Researcher: The target is a protein kinase from an unclassified Nostoc, possibly just one domain of it: MKRVPVTNIEYDNLFSTRNLYNLPTYCNYGFGSTGFGVFRELITHIKTTNWVLSGVIATFPLMYHYRIIPFSGRRTDVDMERLKDYVEYWGNSTNAGNYMLDRAIAKYELVLFLEYIPHVLETWLRENPNKLQKPLNDLCTTITFLRKKGIIHFDAHFRNILTDGKQIYLTDFGLVLDKSFTLTKDEKFFFKQNAFYDYGEVLRNLGHLIRFDRRMIYVRRTINAGLWKNMA

The starting minibinder is: MDRFRRFILEIVLYVIYAITELGDSEEDFQILYQIFRRAFGSREFLDFLDPENLPEPEDLDPEEAERIREFYRRLERFQ

The predicted pose of the binder on its target:
Amino acid sequence: MKRVPVTNIEYDNLFSTRNLYNLPTYCNYGFGSTGFGVFRELITHIKTTNWVLSGVIATFPLMYHYRIIPFSGRRTDVDMERLKDYVEYWGNSTNAGNYMLDRAIAKYELVLFLEYIPHVLETWLRENPNKLQKPLNDLCTTITFLRKKGIIHFDAHFRNILTDGKQIYLTDFGLVLDKSFTLTKDEKFFFKQNAFYDYGEVLRNLGHLIRFDRRMIYVRRTINAGLWKNMA
Amino acid sequence: MDRFRRFILEIVLYVIYAITELGDSEEDFQILYQIFRRAFGSREFLDFLDPENLPEPEDLDPEEAERIREFYRRLERFQ
Repeated sequence: MKRVPVTNIEYDNLFSTRNLYNLPTYCNYGFGSTGFGVFRELITHIKTTNWVLSGVIATFPLMYHYRIIPFSGRRTDVDMERLKDYVEYWGNSTNAGNYMLDRAIAKYELVLFLEYIPHVLETWLRENPNKLQKPLNDLCTTITFLRKKGIIHFDAHFRNILTDGKQIYLTDFGLVLDKSFTLTKDEKFFFKQNAFYDYGEVLRNLGHLIRFDRRMIYVRRTINAGLWKNMA
Repeated sequence: MDRFRRFILEIVLYVIYAITELGDSEEDFQILYQIFRRAFGSREFLDFLDPENLPEPEDLDPEEAERIREFYRRLERFQ
């Protein structure tokens, strides 16, 4: 189960894929980003679930149900120092600050009821370093499928990928950019510039493993060189 | 913004690690470099393709500096 704040602006625009806060496109580069709107994430889960149920692709968790409900948790005071740091991080974007603030005081939340997958890929690979090839094949196939559907994930790092030991499951769609969304002019241009971003993220994750885990010496020896040629 | 640029730099550094480790042959290196160029062609990443925008060698750990040197040495063979 995943809970996402729904701002009043989002609640007044149910299922809208517009960039309602006019967030700058570089917020898609991910670290610490609140995402681009709760309904972009929801609509992506609806699409991926339908593809899994129809047998077109298997590498996404099912979404069994979703609900938009009044926020029932206890609110803490807004940490204005963290808000200031967030705004500065994103290039002094007041729009990014406004979205973060509105999420912190949101009166509603989206609840996603997702299929349970037991393992995070990053930790599973550290315990199974010689089994890297199948997850990489699955991931690259999934990324290629999404690209053919006009979708860039933007957040496909090994901590957002789950596994049951038999296949991967790509999740966490908060940064997804999809040609079917109502995109701004800047977002359309950004989509074109970054069409292959998810493949670069695969390389970044491999580089991270190589840098920090000397037992991942098998990375080079367990990867079929043909994989790179198929990505090009 | 300094933290954002450091995050972008870390992406570039880790991709360089992957390219230099997995690109044994010049053919494989070229394929991996083209993936890097196609994946990270936006303005935020282009700055770090210019060696002048990378941290000074004294600001990198020695392994990072060596990987960056290897990357540019191999890249020059194509130019």

Modeller: All structures and binding outcomes here come from computed models of the complex, not from measurements.

Researcher: The first trial makes Y14F and A18R in the binder. Y14 rests against target R204, G207, H208, R211 and F212, and A18 against target L203. By your best estimate, does the pair strengthen, weaken or preserve binding?

Modeller: It greatly weakens predicted binding, and the variant cannot be placed reliably. Arginine may be too large and polar to sit against target L203, though losing the tyrosine hydroxyl could also matter.

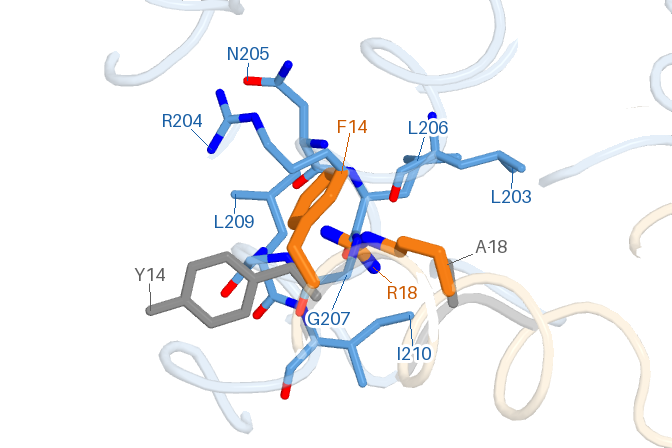
Y14F and A18R overlaid on the parent's pose, with old side chains gray, new ones orange and target residues, including L203, R204 and H208, blue. Throughout, dashed lines are the polar contacts of just the one model drawn; the text follows the consensus of the predictions, so the two can differ.

Researcher: Binder F7 touches target Y29 and F31, while binder F40 touches target Y197 and G200. Would F7L with F40A disrupt binding?

Modeller: Yes, predicted binding suffers. The leucine meets target Y89 instead, and the alanine has no lasting contact. Binder F4 and I11 pick up target F31, but apparently cannot make up for the missing rings.

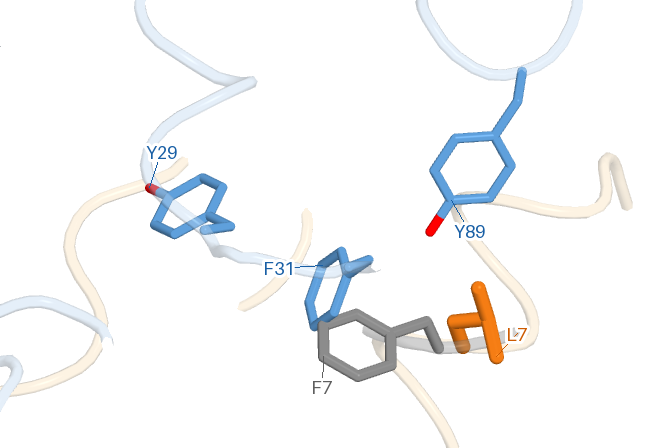
F7L with target Y29, F31 and Y89.

Researcher: Binder I11 lies against target R204, and binder E21 against target I210. Rate I11T with E21Y: helps, hurts, or neutral?

Modeller: Neutral in the prediction, so the parent stays. Both keep those partners, with threonine adding a hydrogen bond to target R204 and tyrosine one to the target's I217 backbone. Binder Y17 loses its hydrogen bond to target R211, so gains and losses may cancel.

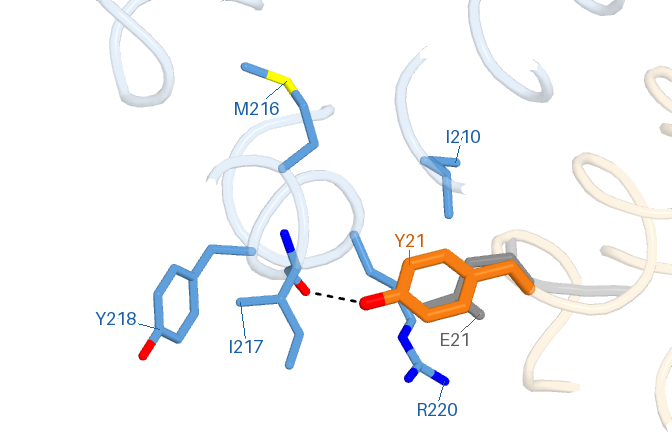
E21Y with target I210, I217 and R220.

Researcher: Binder A18 touches target L203, and binder D28 only grazes target A225. Is A18I with D28F tolerated without loss of affinity?

Modeller: No, predicted affinity falls sharply, and no dependable bound arrangement emerges. Position 18 has again been enlarged, this time without charge, which suggests crowding, although D28F may contribute.

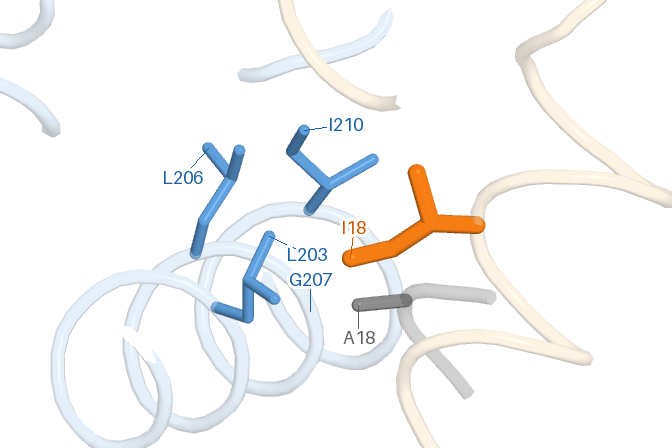
A18I with target L203, L206, G207 and I210.

Researcher: In binder helix 3, E44 and F45 both touch target Y29, and F45 also reaches target Y197. Is E44Q with F45L worth synthesizing for tighter binding?

Modeller: No, it is expected to bind worse. Glutamine only brushes target Y26 and Y29, and leucine holds no steady contact. The phenyl ring probably spans the target's Y29 and Y197 better.

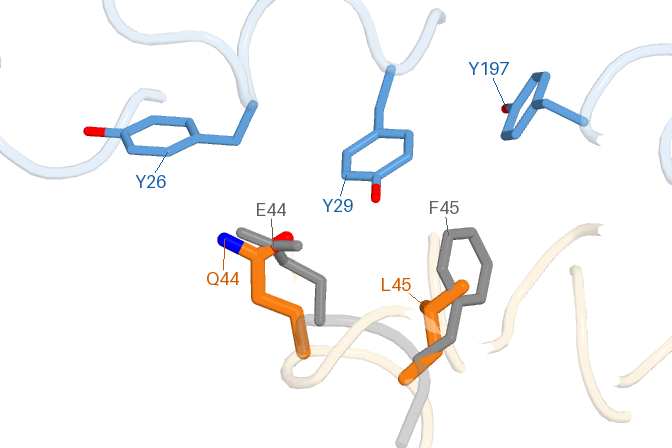
E44Q and F45L with target Y26, Y29 and Y197.

Researcher: Binder loop residue S42 hydrogen-bonds to target Y29. Does S42T, together with F45L, show enhanced affinity over the parent?

Modeller: No, modelled affinity is diminished. Threonine keeps the hydrogen bond, and leucine touches target Y29 but not Y197. Both F45L variants lose that aromatic contact, implicating the replacement without isolating it.

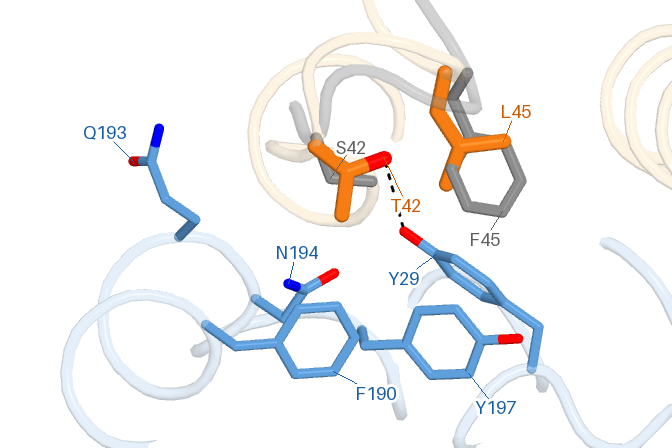
S42T and F45L with target Y29, N194 and Y197.

Researcher: F4, in binder helix 1, sits among target Y26, Y29, Y89 and W90. E64, in binder helix 4, scarcely reaches target R211. What is your estimate for F4R with E64D?

Modeller: Binding strengthens, by this prediction, and the variant becomes the parent. Arginine still lies against target Y26, Y89 and W90, and hydrogen-bonds to the backbone of Y26 and Y29. Aspartate forms a salt bridge with target R211. Arginine's flat, charged tip suits aromatic rings and backbone carbonyls alike, but either replacement could supply the gain.

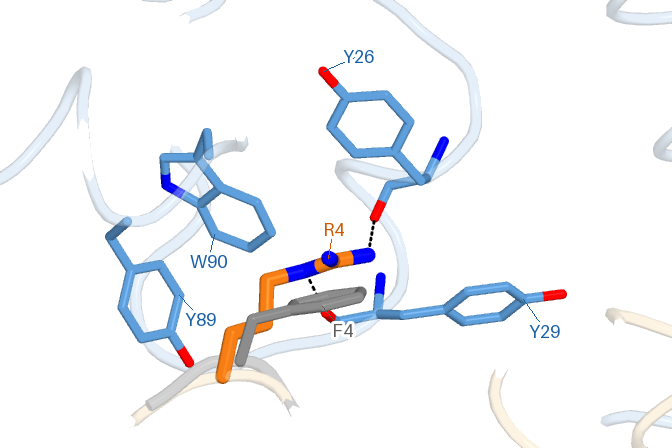
F4R with target Y26, Y29, Y89 and W90.

Researcher: In this parent, binder L22 contacts target V219, R220 and I223, while binder E44 skims target Y26 and Y29. Would L22R with E44H disrupt binding?

Modeller: Yes, severely in the prediction, leaving no trustworthy placement. A positive charge plausibly fits poorly in a greasy patch beside target R220, though the histidine's share is unknown.

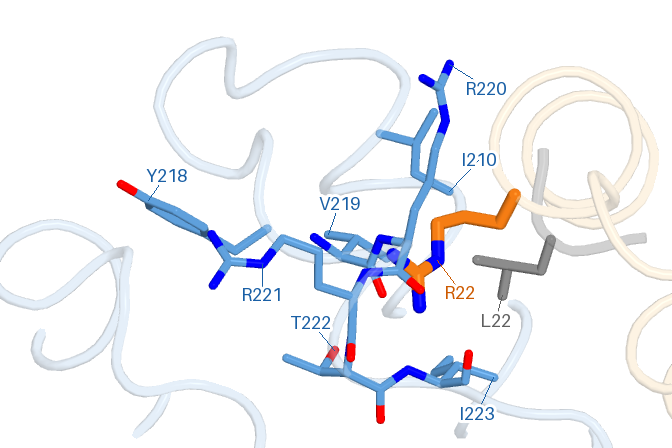
L22R overlaid on the parent's pose, with target V219, R220 and I223.

Researcher: Binder R3 leans on target Y89, and binder A39, in helix 2, on target F196 and Y197. How do you rate R3H with A39T?

Modeller: It hurts predicted binding badly. Histidine retains target Y89, while threonine meets target F196, Y199 and G200. Binder R4 loses its hydrogen bond to target Y26. A branched residue at 39 may wedge the helices apart, but the contacts do not clearly explain so large a drop.

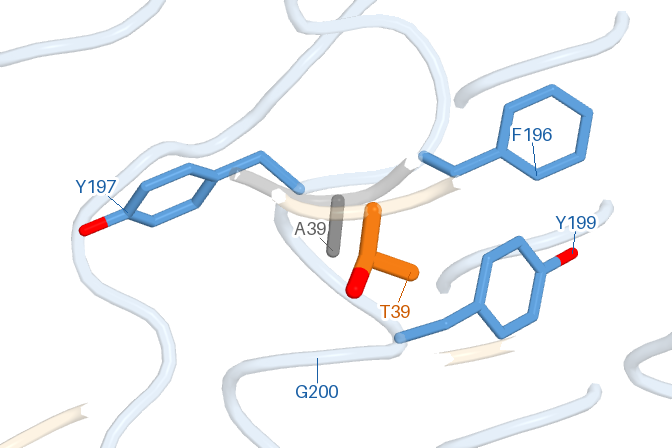
A39T with target F196, Y197, Y199 and G200.

Researcher: Binder R3 touches target Y89, and binder S42 now simply rests on target Y29. Is R3Y with S42F tolerated?

Modeller: No, computed affinity is lost. Tyrosine contacts target Y26, Y89 and W90, but binder R4 loses its hold on Y26, and phenylalanine finds no stable partner. The tyrosine may be competing with its own neighbor.

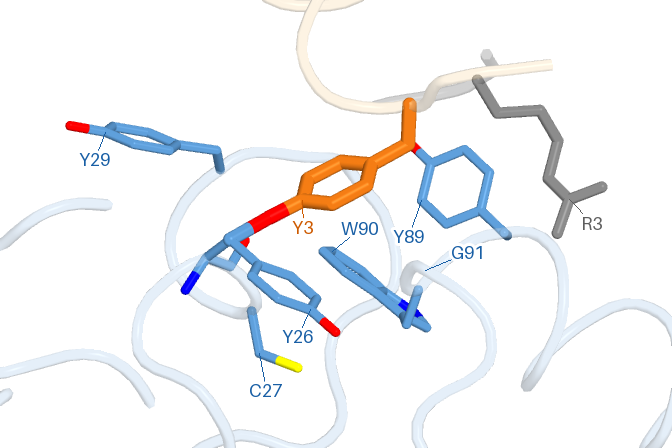
R3Y with target Y26, Y89 and W90, the parent overlaid on the variant's pose.

Researcher: Binder A18 sits against target L203, and binder I31 against target W228 and K229. Is A18L with I31Y worth making for tighter binding?

Modeller: No, it is predicted to bind far worse, with no convincing docked position. Every enlargement of A18 has accompanied a collapse, consistent with a tight space, although tyrosine could also crowd target W228.

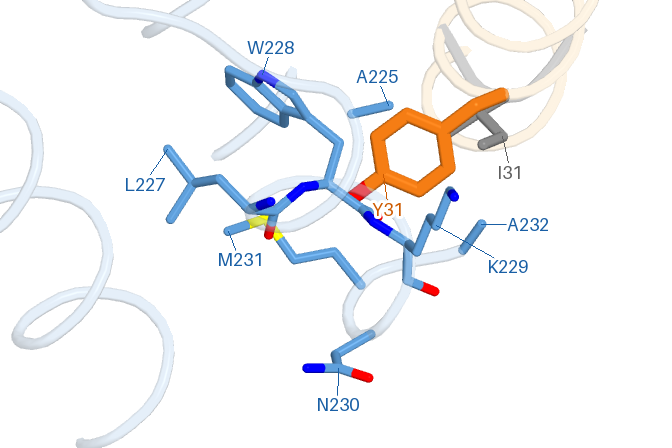
I31Y overlaid on the parent's pose, with target W228 and K229.

Researcher: Binder F7 covers target G30 and F31, and binder E27 forms a salt bridge with target K229. Does F7S with E27R enhance affinity over the parent?

Modeller: No, predicted affinity is much diminished, and the binder's placement is uncertain. Serine gives up aromatic packing, while arginine may repel target K229. Either could be responsible.

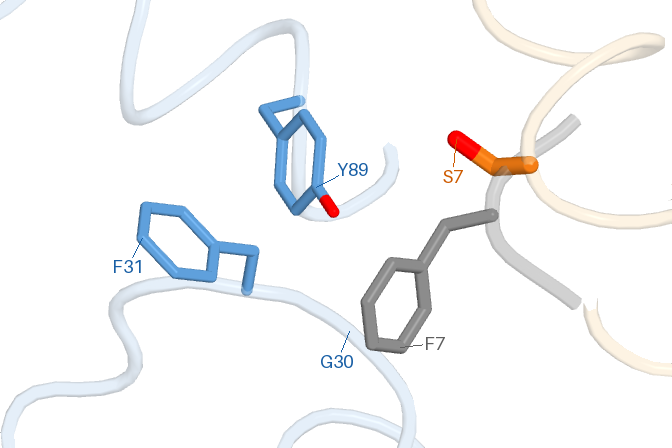
F7S overlaid on the parent's pose, with target G30, F31 and Y89.

Researcher: Binder R4 hydrogen-bonds to the target backbone at Y26 and Y29, and binder I35 nestles against target Y199, L203 and W228. Does R4V with I35H strengthen, weaken or preserve binding?

Modeller: It weakens greatly, by this prediction. Valine touches target Y26 and W90, but its side chain cannot form hydrogen bonds. Histidine meets target Y199, W228 and M231 but leaves L203. Lost bonds and added polarity in a hydrophobic patch may both count.

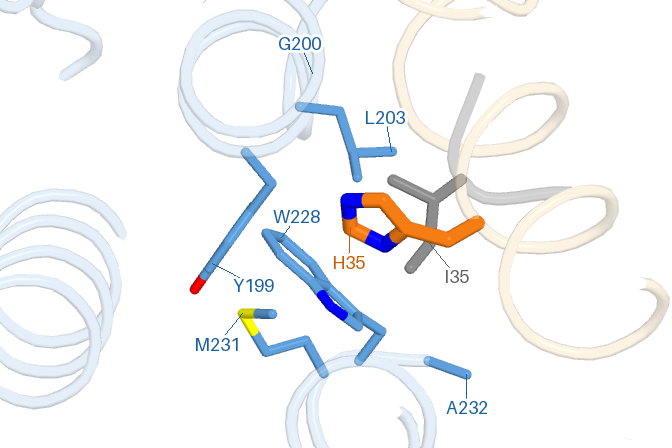
I35H with target Y199, L203, W228 and M231.

Researcher: Binder I31 contacts target W228 and K229, and binder A39 contacts target F196 and Y197. Would I31D with A39G disrupt binding?

Modeller: No, it enhances predicted binding, and both replacements are carried forward. Aspartate just grazes target W228, and glycine lightly brushes target N194, F196, Y197 and G200. Binder F45 regains target Y197. Removing the methyl group may let the surfaces settle together, which would fit the A39T result, but neither replacement is tested alone.

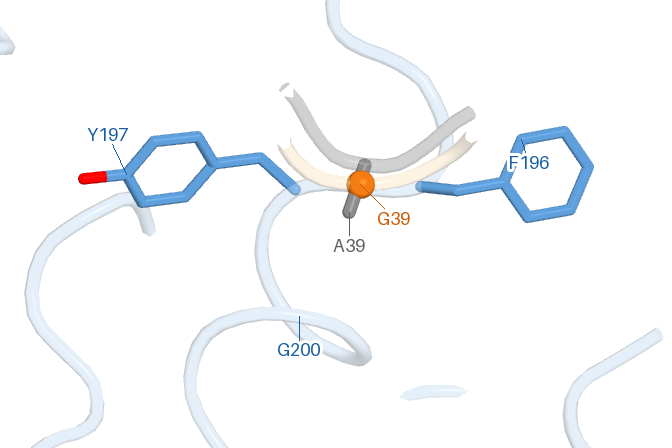
A39G with target F196, Y197 and G200.

Researcher: Binder L22 now lies against target R220, I223 and W228, and binder D64 pairs with target R211. Does L22H with D64I help, hurt or change nothing?

Modeller: It hurts heavily in the prediction, and no reliable complex results. Isoleucine cannot keep the salt bridge, and histidine, like arginine earlier, may be too polar for position 22.

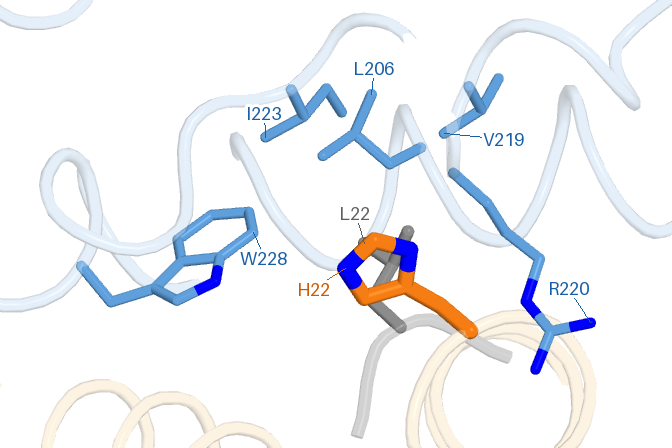
L22H overlaid on the parent's pose, with target R220, I223 and W228.

Researcher: Which design is best overall?

Modeller: The one carrying F4R, I31D, A39G and E64D. It is predicted to bind far better than the start, with a confidently modelled interface: MDRRRRFILEIVLYVIYAITELGDSEEDFQDLYQIFRRGFGSREFLDFLDPENLPEPEDLDPEDAERIREFYRRLERFQ

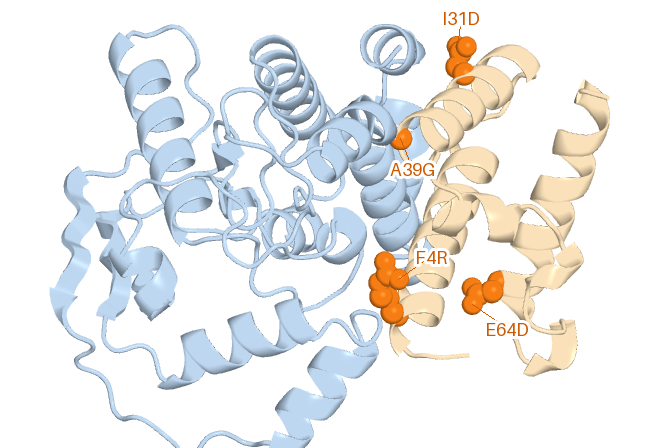
The final complex, with the target pale blue, the binder pale orange and side chains that differ from the start as orange spheres.

Researcher: What does this target want from a binder?

Modeller: Replacements came in pairs, so individual preferences are inferences. Around target Y26, Y29 and F31, the predictions favor a binder with arginine at 4 for backbone hydrogen bonds and an aromatic ring at 7. They also favor binder phenylalanines at 40 and 45 against target Y197.

Across target L203 and W228, they favor hydrophobic binder residues such as V15, L22, L32 and I35, with small residues at 18 and 39. Position 31 need not be hydrophobic. Binder Y14 and Y17 lie along the target helix around G207, while acidic binder residues meet target arginines: E21 and D24 at R220, and D61 and D64 at R211.

The predictions argue against enlarging binder positions 18 or 39, putting polar residues at 22 or 35, removing the rings at 7, 40 or 45, and giving up the polar bonds at 4 and 64.